Target, flavodoxin from Lacticaseibacillus (possibly one domain of it): MADIIVFSLTSPNWRDGVVQETTVGNTALVAAKLSATLAAPVQWLTAADPYPAAYEALVARAKQELASGNWPALAEPVPQLTGRHVFLGFPIWNGDVPPLVQQWLSQTAMQGVTVSPFVTHEGSGLGNSMATLHRLLPANQVTRGLAIRGGRADKSDTALANWLACTKCEMEETK

Starting nanobody (VHH), numbered sequentially: EVQLVESGGGLVQAGGSLRLSCVASGITLSNRFMAWYRQPPGNERDWVATIRSSGTEYADSVKGRFTVSRDNAKNTLYLQMNSLEPEDTATYYCWDVNTAIWGQGTLVTVSS

This is the structural model for those sequences.
């Protein structure tokens, strides 16, 4: 059974215009396609203290969280794993994994879990995210990541299908 | 500023035990994501153990022999090493995952 865990500023808890500030819907669009393909629901990572609507304030806060190592708290309900395979979706922030995603990984029981990351980006590709995931998950299999440019999220069907096939093959190789 | 200071290393006979300590300042260890790594002579650093708020994880080579724990009142992370083998010889490092800061390490030598 695979879980789909996603951070996107278009999560169901957005209300006060934040939805329109960023690469809104890009990671959520890819997640919706994955959810439909796997017939599995998306669980959303949401900050307890919502990110600001203004882009510059959002970027400044994210940089501070990463530099200080004081990662943000997750809002309830916190996503729970139901299986041993997680598709983990997030936008690339500052070339890396957003601090809220890092927080969820730091507090979640990950024993025996395989992680398959998919990201949206505006030019960085995966950035440093694979190195960060390996650092956060030293006991886990982390399969190859999918990187989708944000402006092409609605055209991601073929890339997603190919990536899913590769992911299935990689997991069967016992790495 | 985050600082991590390891201690408790030394020479021990195979089959013996040691407890390593890592005292933290600049952070609070309660529920903090921390790790132990080791670097055998002439080799790369290898992951040993992780402690998360949700529990602990161990490399296969040490599972059942090593236990990580913490004492929140002393802001100290521990690595209890039992049934030591010569291949456990290494410099042991404490690591704060959030800031990526390493301690200076403590040498453990296991003689046969």
């Amino acid at each position: 059974m695979a879980d789909i865990i996603v951070f996107s500023l278009t999560s169901p808890n957005w209300r006060d215009g934040v939805v329109q500030e960023t690469t809104v819907g890009n990671t959520a669009l890819v997640a919706a396609k994955l959810s439909a393909t796997l017939a599995a629901p998306v669980q959303w990572l949401t900050a307890a203290d919502p990110y600001p609507a203004a882009y510059e304030a959002l970027v400044a806060r994210a940089k501070q969280e990463l530099a200080s190592g004081n990662w943000p708290a997750l809002a309830e309900p916190v996503p729970q794993l139901t299986g041993r395979h997680v598709f983990l979706g997030f936008p690339i922030w500052n070339g890396d994994v957003p601090p809220l995603v890092q927080q969820w990984l730091s507090q979640t029981a990950m024993q025996g879990v395989t992680v398959s990351p998919f990201v949206t980006h505006e030019g960085s590709g995966l950035g440093n995210s694979m190195a960060t995931l390996h650092r956060l998950l030293p006991a886990n299999q982390v399969t190859r990541g999918l990187a989708i440019r944000g402006g092409r999220a609605d055209k991601s069907d073929t890339a997603l299908a190919n990536w899913l096939a590769c992911t299935k093959c990689e997991m069967e190789e016992t790495k | 500023e985050v600082q991590l200071v390891e201690s408790g290393g030394g020479l021990v006979q195979a089959g013996g035990s040691l407890r390593l300590s890592c005292v933290a300042s600049g952070i609070t260890l309660s529920n903090r994501f921390m790790a132990w790594y080791r670097q055998p002579p002439g080799n790369e650093r290898d992951w040993v153990a992780t402690i998360r708020s949700s529990g602990t994880e161990y490399a296969d080579s040490v599972k059942g022999r090593f236990t990580v724990s913490r004492d929140n009142a002393k802001n100290t992370l521990y690595l209890q090493m039992n049934s030591l083998e010569p291949e456990d010889t290494a410099t042991y490092y404490c690591w704060d995952v959030n800031t990526a800061i390493w301690g200076q390490g403590t040498l453990v030598t296991v003689s046969s």

The site took in the target's helical Leu105, Ser106, Gln107, Arg135 and Leu136, and loop stretches Gly69–Trp71, Thr108–Gln111 and Leu137–Asn140. All structures and outcomes here were computed, with no measured affinity behind them.

Each mutant was compared with the parent, the best design so far. Mutated positions are the nanobody's, and the residues they contact are the target's.

## Mutant 1

Arg52Gly/Glu57Gln altered CDR2, where Arg52 hydrogen-bonded to the backbone of Leu105 and Leu136, and Glu57 packed against Ala139. The mutant ranked far lower and had no reliable pose. Glycine has no side chain to bridge those backbone groups, a likely cost.

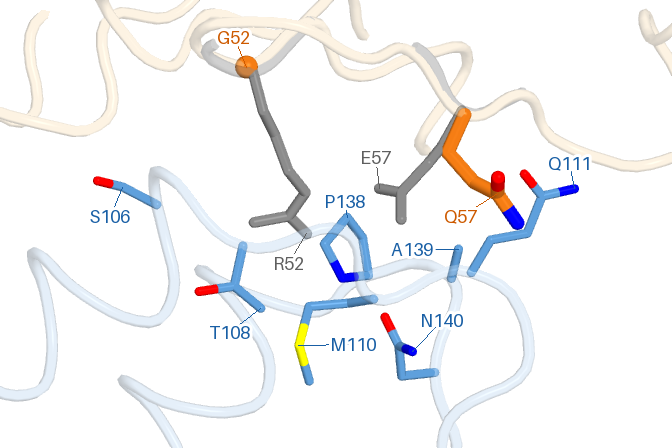
Arg52Gly/Glu57Gln overlaid on the parent's pose near Ser106 and Ala139, with old side chains gray, new ones orange and target residues blue. In every panel, a dashed line is a polar contact in that particular model; some don't hold up in repeat predictions, and the text doesn't count them.

## Mutant 2

Ser54Trp/Glu57Val replaced the CDR2 serine that lay against Ala109 and hydrogen-bonded to the Thr108 and Ala109 backbone, along with the Ala139 contact. The modelled interface deteriorated sharply, leaving the placement uncertain. An indole may be too bulky so near the target's main chain.

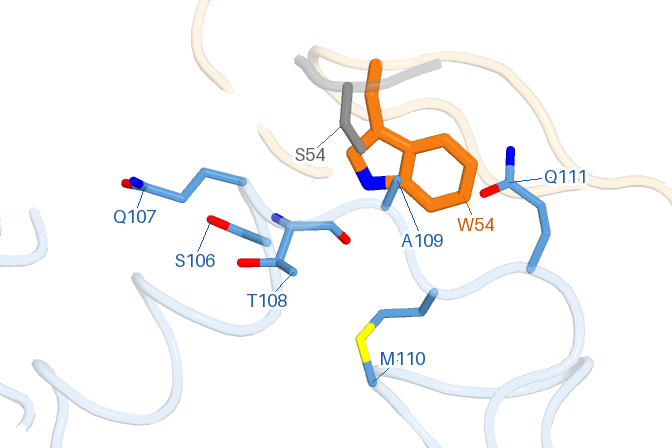
Ser54Trp beside target Thr108 and Ala109.

## Mutant 3

In Phe33Arg/Asn98Asp, CDR1 Phe33 had rested on Ser106 and Leu136, while CDR3 Asn98 had packed against Gly69 and Trp71 and hydrogen-bonded to the Gly69 backbone. Predicted affinity was lower, with no dependable pose. Charge probably suits the leucine surface poorly, and aspartate lacks asparagine's hydrogen-bond donor.

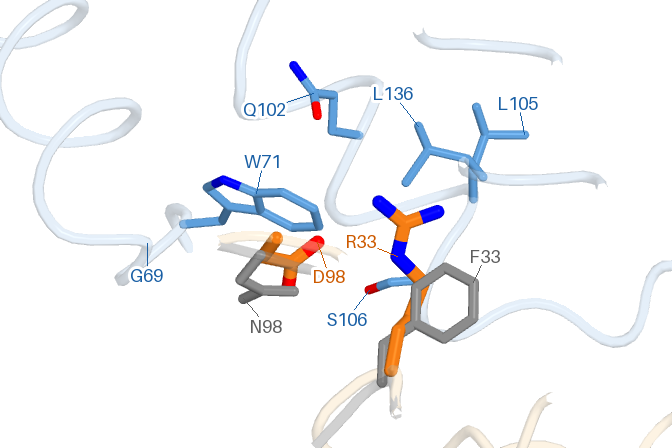
Phe33Arg/Asn98Asp overlaid on the parent's pose near Gly69, Trp71, Ser106 and Leu136.

## Mutant 4

Ser53Thr/Glu57Tyr changed a CDR2 serine that grazed Ser106 and Gln107, and the glutamate on Ala139. It underperformed in silico and could not be placed with confidence. The ring at 57 was the bigger chemical change, but the contacts did not identify a cause.

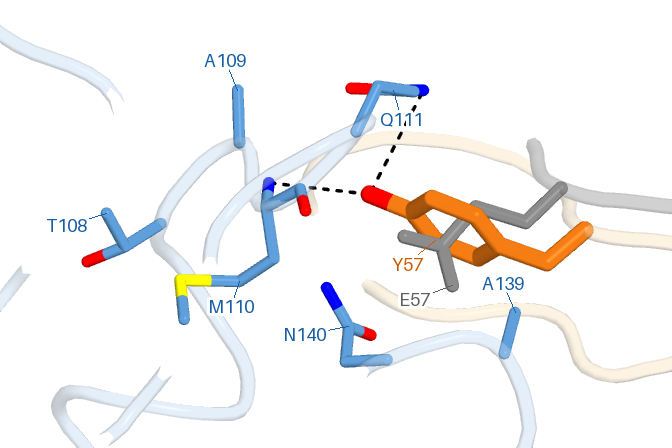
Glu57Tyr near target Gln111, Ala139 and Asn140.

## Mutant 5

Phe33Tyr/Arg52Asn modified both residues that met Leu136 closely, one by packing and one by hydrogen bonding. The mutant was predicted to bind much worse, and its pose was unresolved. Asparagine can donate hydrogen bonds but probably lacks arginine's reach.

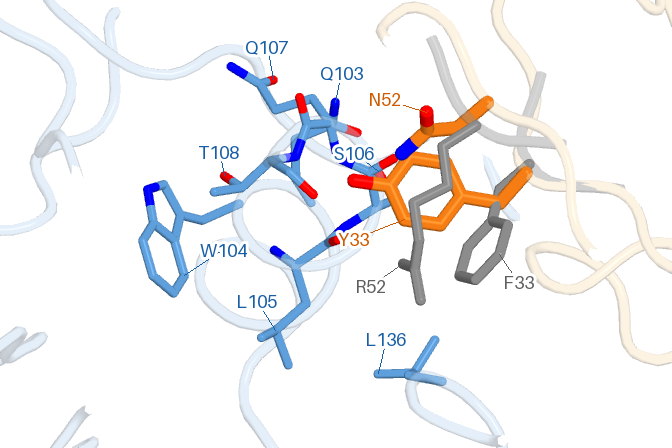
Phe33Tyr/Arg52Asn overlaid on the parent's pose near Leu105, Ser106 and Leu136.

## Mutant 6

Arg52Ser/Asn98Leu replaced the hydrogen-bond partners of Leu105, Leu136 and Gly69. The ranking dropped steeply, and no clear binding mode emerged. Serine is short and leucine's side chain cannot hydrogen-bond, so two anchors may have gone at once.

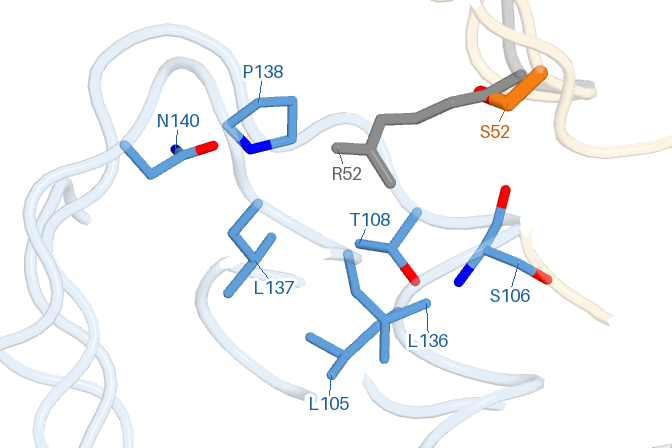
Arg52Ser overlaid on the parent's pose near Leu105 and Leu136.

## Mutant 7

Val97Asp/Asn98Leu changed neighbours in CDR3: Val97 brushed Arg135 and Leu136, and Asn98 held Gly69 and Trp71. Predicted affinity was far lower, without a trustworthy pose. Any attraction between aspartate and Arg135 apparently did not offset a charge beside Leu136 or the missing amide.

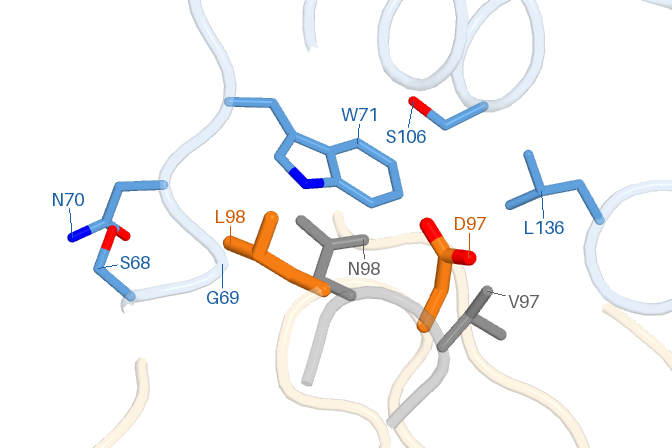
Val97Asp/Asn98Leu overlaid on the parent's pose near Gly69, Trp71 and Leu136.

## Mutant 8

Phe33Pro/Arg52His exchanged the ring on Ser106 and Leu136 and the arginine bridging Leu105 and Leu136. It underperformed badly in silico, with no settled orientation. Proline may distort the backbone, and histidine is shorter than arginine.

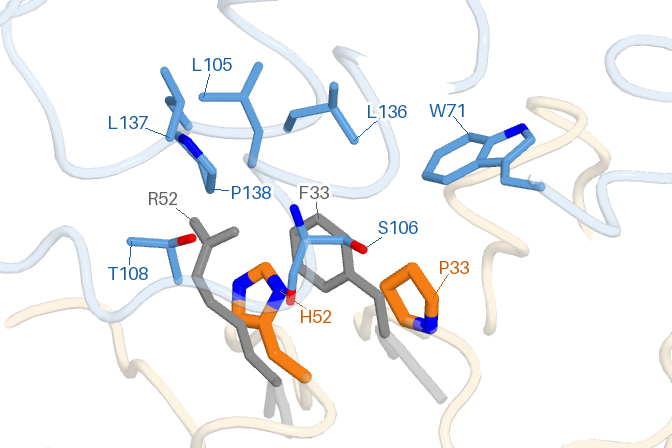
Phe33Pro/Arg52His near target Leu105, Ser106 and Leu136.

## Mutant 9

Thr56Met/Asn98Leu altered a CDR2 threonine that skimmed Gln111, and the asparagine bonded to Gly69. This mutant ranked lower, and its position on the target was uncertain. Since Thr56 made so little contact, losing the amide seemed the likelier cause.

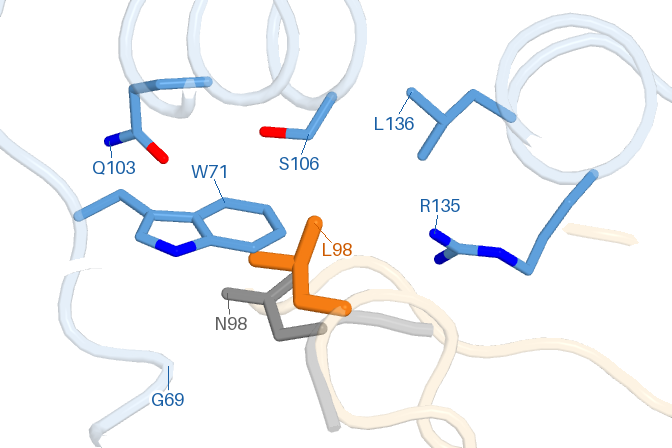
Asn98Leu near target Gly69 and Trp71.

## Mutant 10

Asn31Ser/Arg52Phe paired a CDR1 position lacking steady contact with the arginine bonded to Leu105 and Leu136. It was predicted to bind worse and gave no convincing pose. Phenylalanine offers bulk without donors, suggesting that size alone cannot replace arginine.

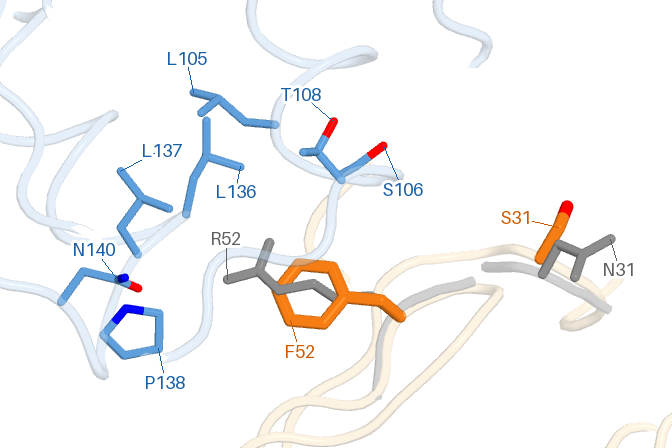
Asn31Ser/Arg52Phe overlaid on the parent's pose near Leu105, Leu136 and Pro138.

## Mutant 11

Arg32Lys/Ser54Asn changed a CDR1 arginine that lightly touched Gly69 and Asn70, and the serine against Thr108 and Ala109. The modelled interface deteriorated severely, and the pose became unreliable. As with tryptophan, position 54 may have lacked room, though the lysine could also have contributed.

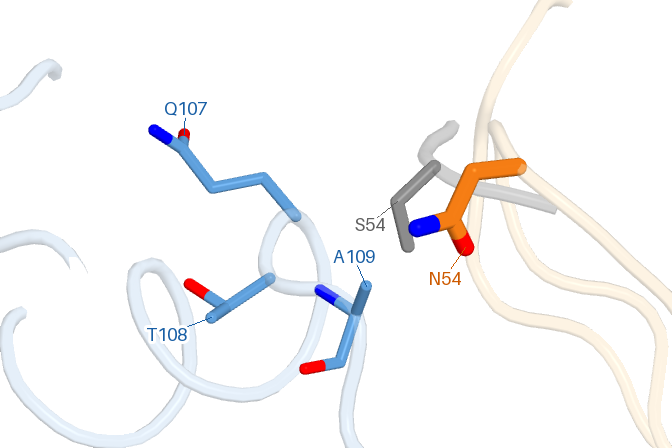
Ser54Asn beside target Gln107, Thr108 and Ala109.

## Mutant 12

Leu29Ile/Val97Ala involved a CDR1 leucine with no steady contact and the valine at the edge of Arg135 and Leu136. Predicted affinity was far higher, and this became the parent. Ile29 likewise made no steady contact, while Ala97 just reached Trp71 and Leu136. These light contacts did not explain the gain. A smaller residue may let CDR3 settle better, or Ile29 may support CDR1.

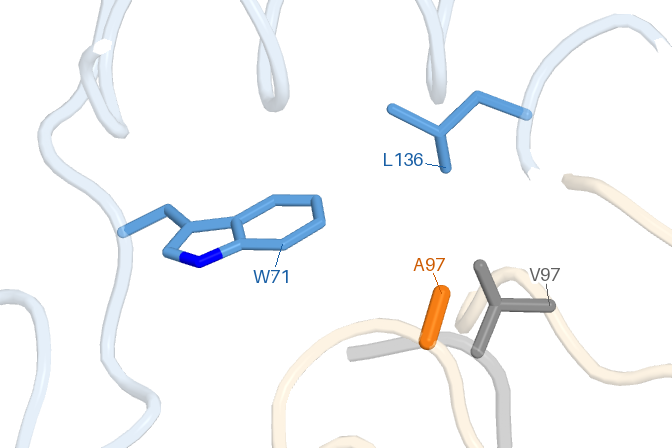
Val97Ala near target Trp71 and Leu136.

## Mutant 13

Phe33Val/Ala97Arg replaced the ring on Ser106 and Leu136 and the alanine next to Trp71 and Leu136. It ranked far below the new parent and lacked a credible pose. Arginine may have crowded this spot or been repelled by Arg135, and valine may be too short to pack.

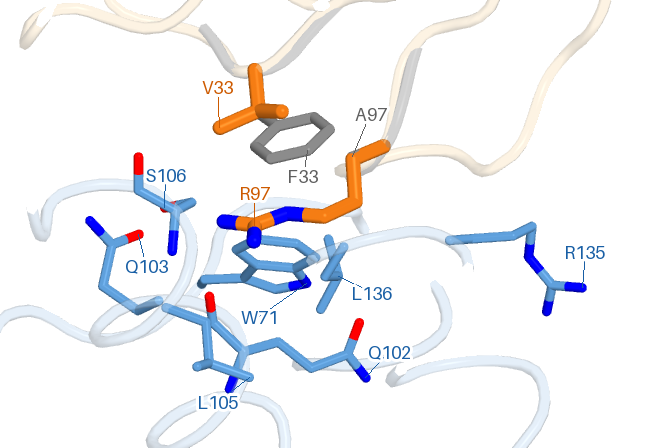
Phe33Val/Ala97Arg overlaid on the parent's pose near Trp71, Ser106, Arg135 and Leu136.

## Mutant 14

Ser53Arg/Asn98Met changed the serine grazing Ser106 and Gln107 and the asparagine on Gly69 and Trp71. The mutant was predicted to bind far worse. Arg53 only brushed Gln107. Met98 kept the Trp71 packing, now joined by Ala97, but lost both the packing and the hydrogen bond with Gly69. Extra nonpolar contact seemed a poor substitute for that bond.

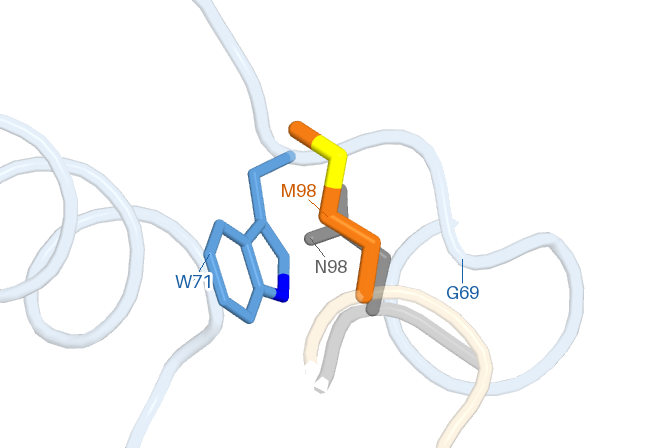
Asn98Met near target Gly69 and Trp71.

## Mutant 15

Phe33Leu/Ser53Leu altered two residues near Ser106, the first also packed on Leu136 and the second just touching Gln107. The modelled interface improved, and both mutations were carried forward. Leu33 packed on the same residues as phenylalanine, and Leu53 remained in light contact with Ser106 and Gln107. Leucine may fit Leu136 more comfortably than a rigid ring, but the unchanged contacts singled out neither mutation.

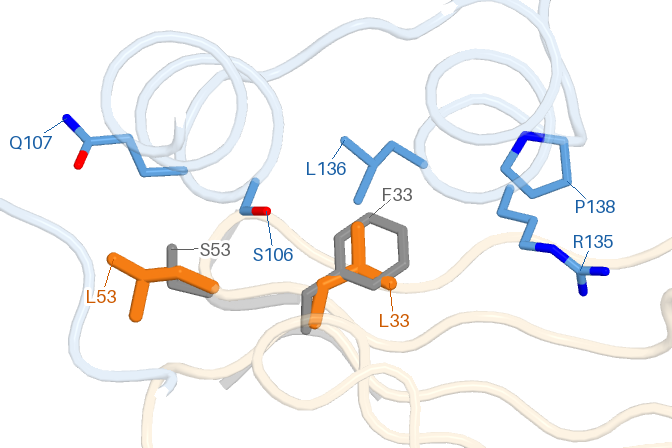
Phe33Leu/Ser53Leu near target Ser106, Gln107 and Leu136.

## Mutant 16

Leu33Tyr/Ala97Val enlarged the leucine on Ser106 and Leu136 and the alanine bordering Trp71 and Leu136. It underperformed the parent by a wide margin in silico. Tyr33 kept the packing and added a hydrogen bond to the Leu136 backbone, while Val97 grazed Arg135 and Leu136. Nanobody Arg32 gained packing on Gly69 and hydrogen bonds to Asn70 and the Ser68 backbone. These additions did not account for the decline, which might reflect crowding around Leu136.

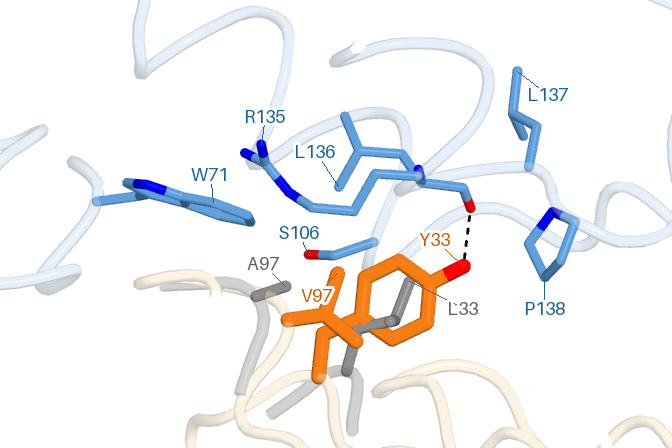
Leu33Tyr/Ala97Val near target Trp71, Ser106, Arg135 and Leu136.

## The best design

Mutant 15, carrying Leu29Ile/Phe33Leu/Ser53Leu/Val97Ala, was the best overall and ranked far higher than the start. Its predicted interface was moderately confident.

Final sequence: EVQLVESGGGLVQAGGSLRLSCVASGITISNRLMAWYRQPPGNERDWVATIRLSGTEYADSVKGRFTVSRDNAKNTLYLQMNSLEPEDTATYYCWDANTAIWGQGTLVTVSS

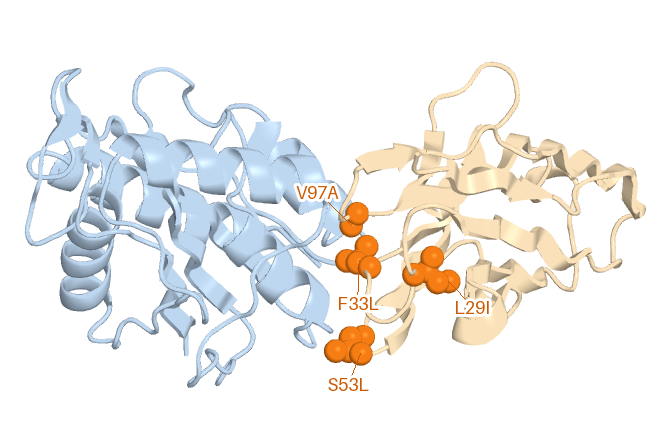
The final complex, with the target pale blue, the nanobody pale orange and side chains that differ from the start as orange spheres.

## What the predictions favor

The predictions favor long or polar side chains that hydrogen-bond to the target's backbone at two points: Arg52 to Leu105 and Leu136, and Asn98 to Gly69, with packing on Trp71. They favor a medium hydrophobic residue at 33, on Ser106 and Leu136, and a small, uncharged one at 97. Ser54 should probably stay small; in the final model it packed on Ala109 without its starting hydrogen bonds. Glu57 on Ala139, framework Trp47 on Pro138 and Ala139, and CDR3 Trp95 on Arg135 completed the interface, though neither tryptophan was varied.

Every mutant that replaced Arg52, Ser54, Glu57 or Asn98 ranked lower, as did those with a charge at 33 or 97, or tyrosine at 33. These are the changes to avoid, bearing in mind that mutations always came in pairs, so each individual preference is an inference.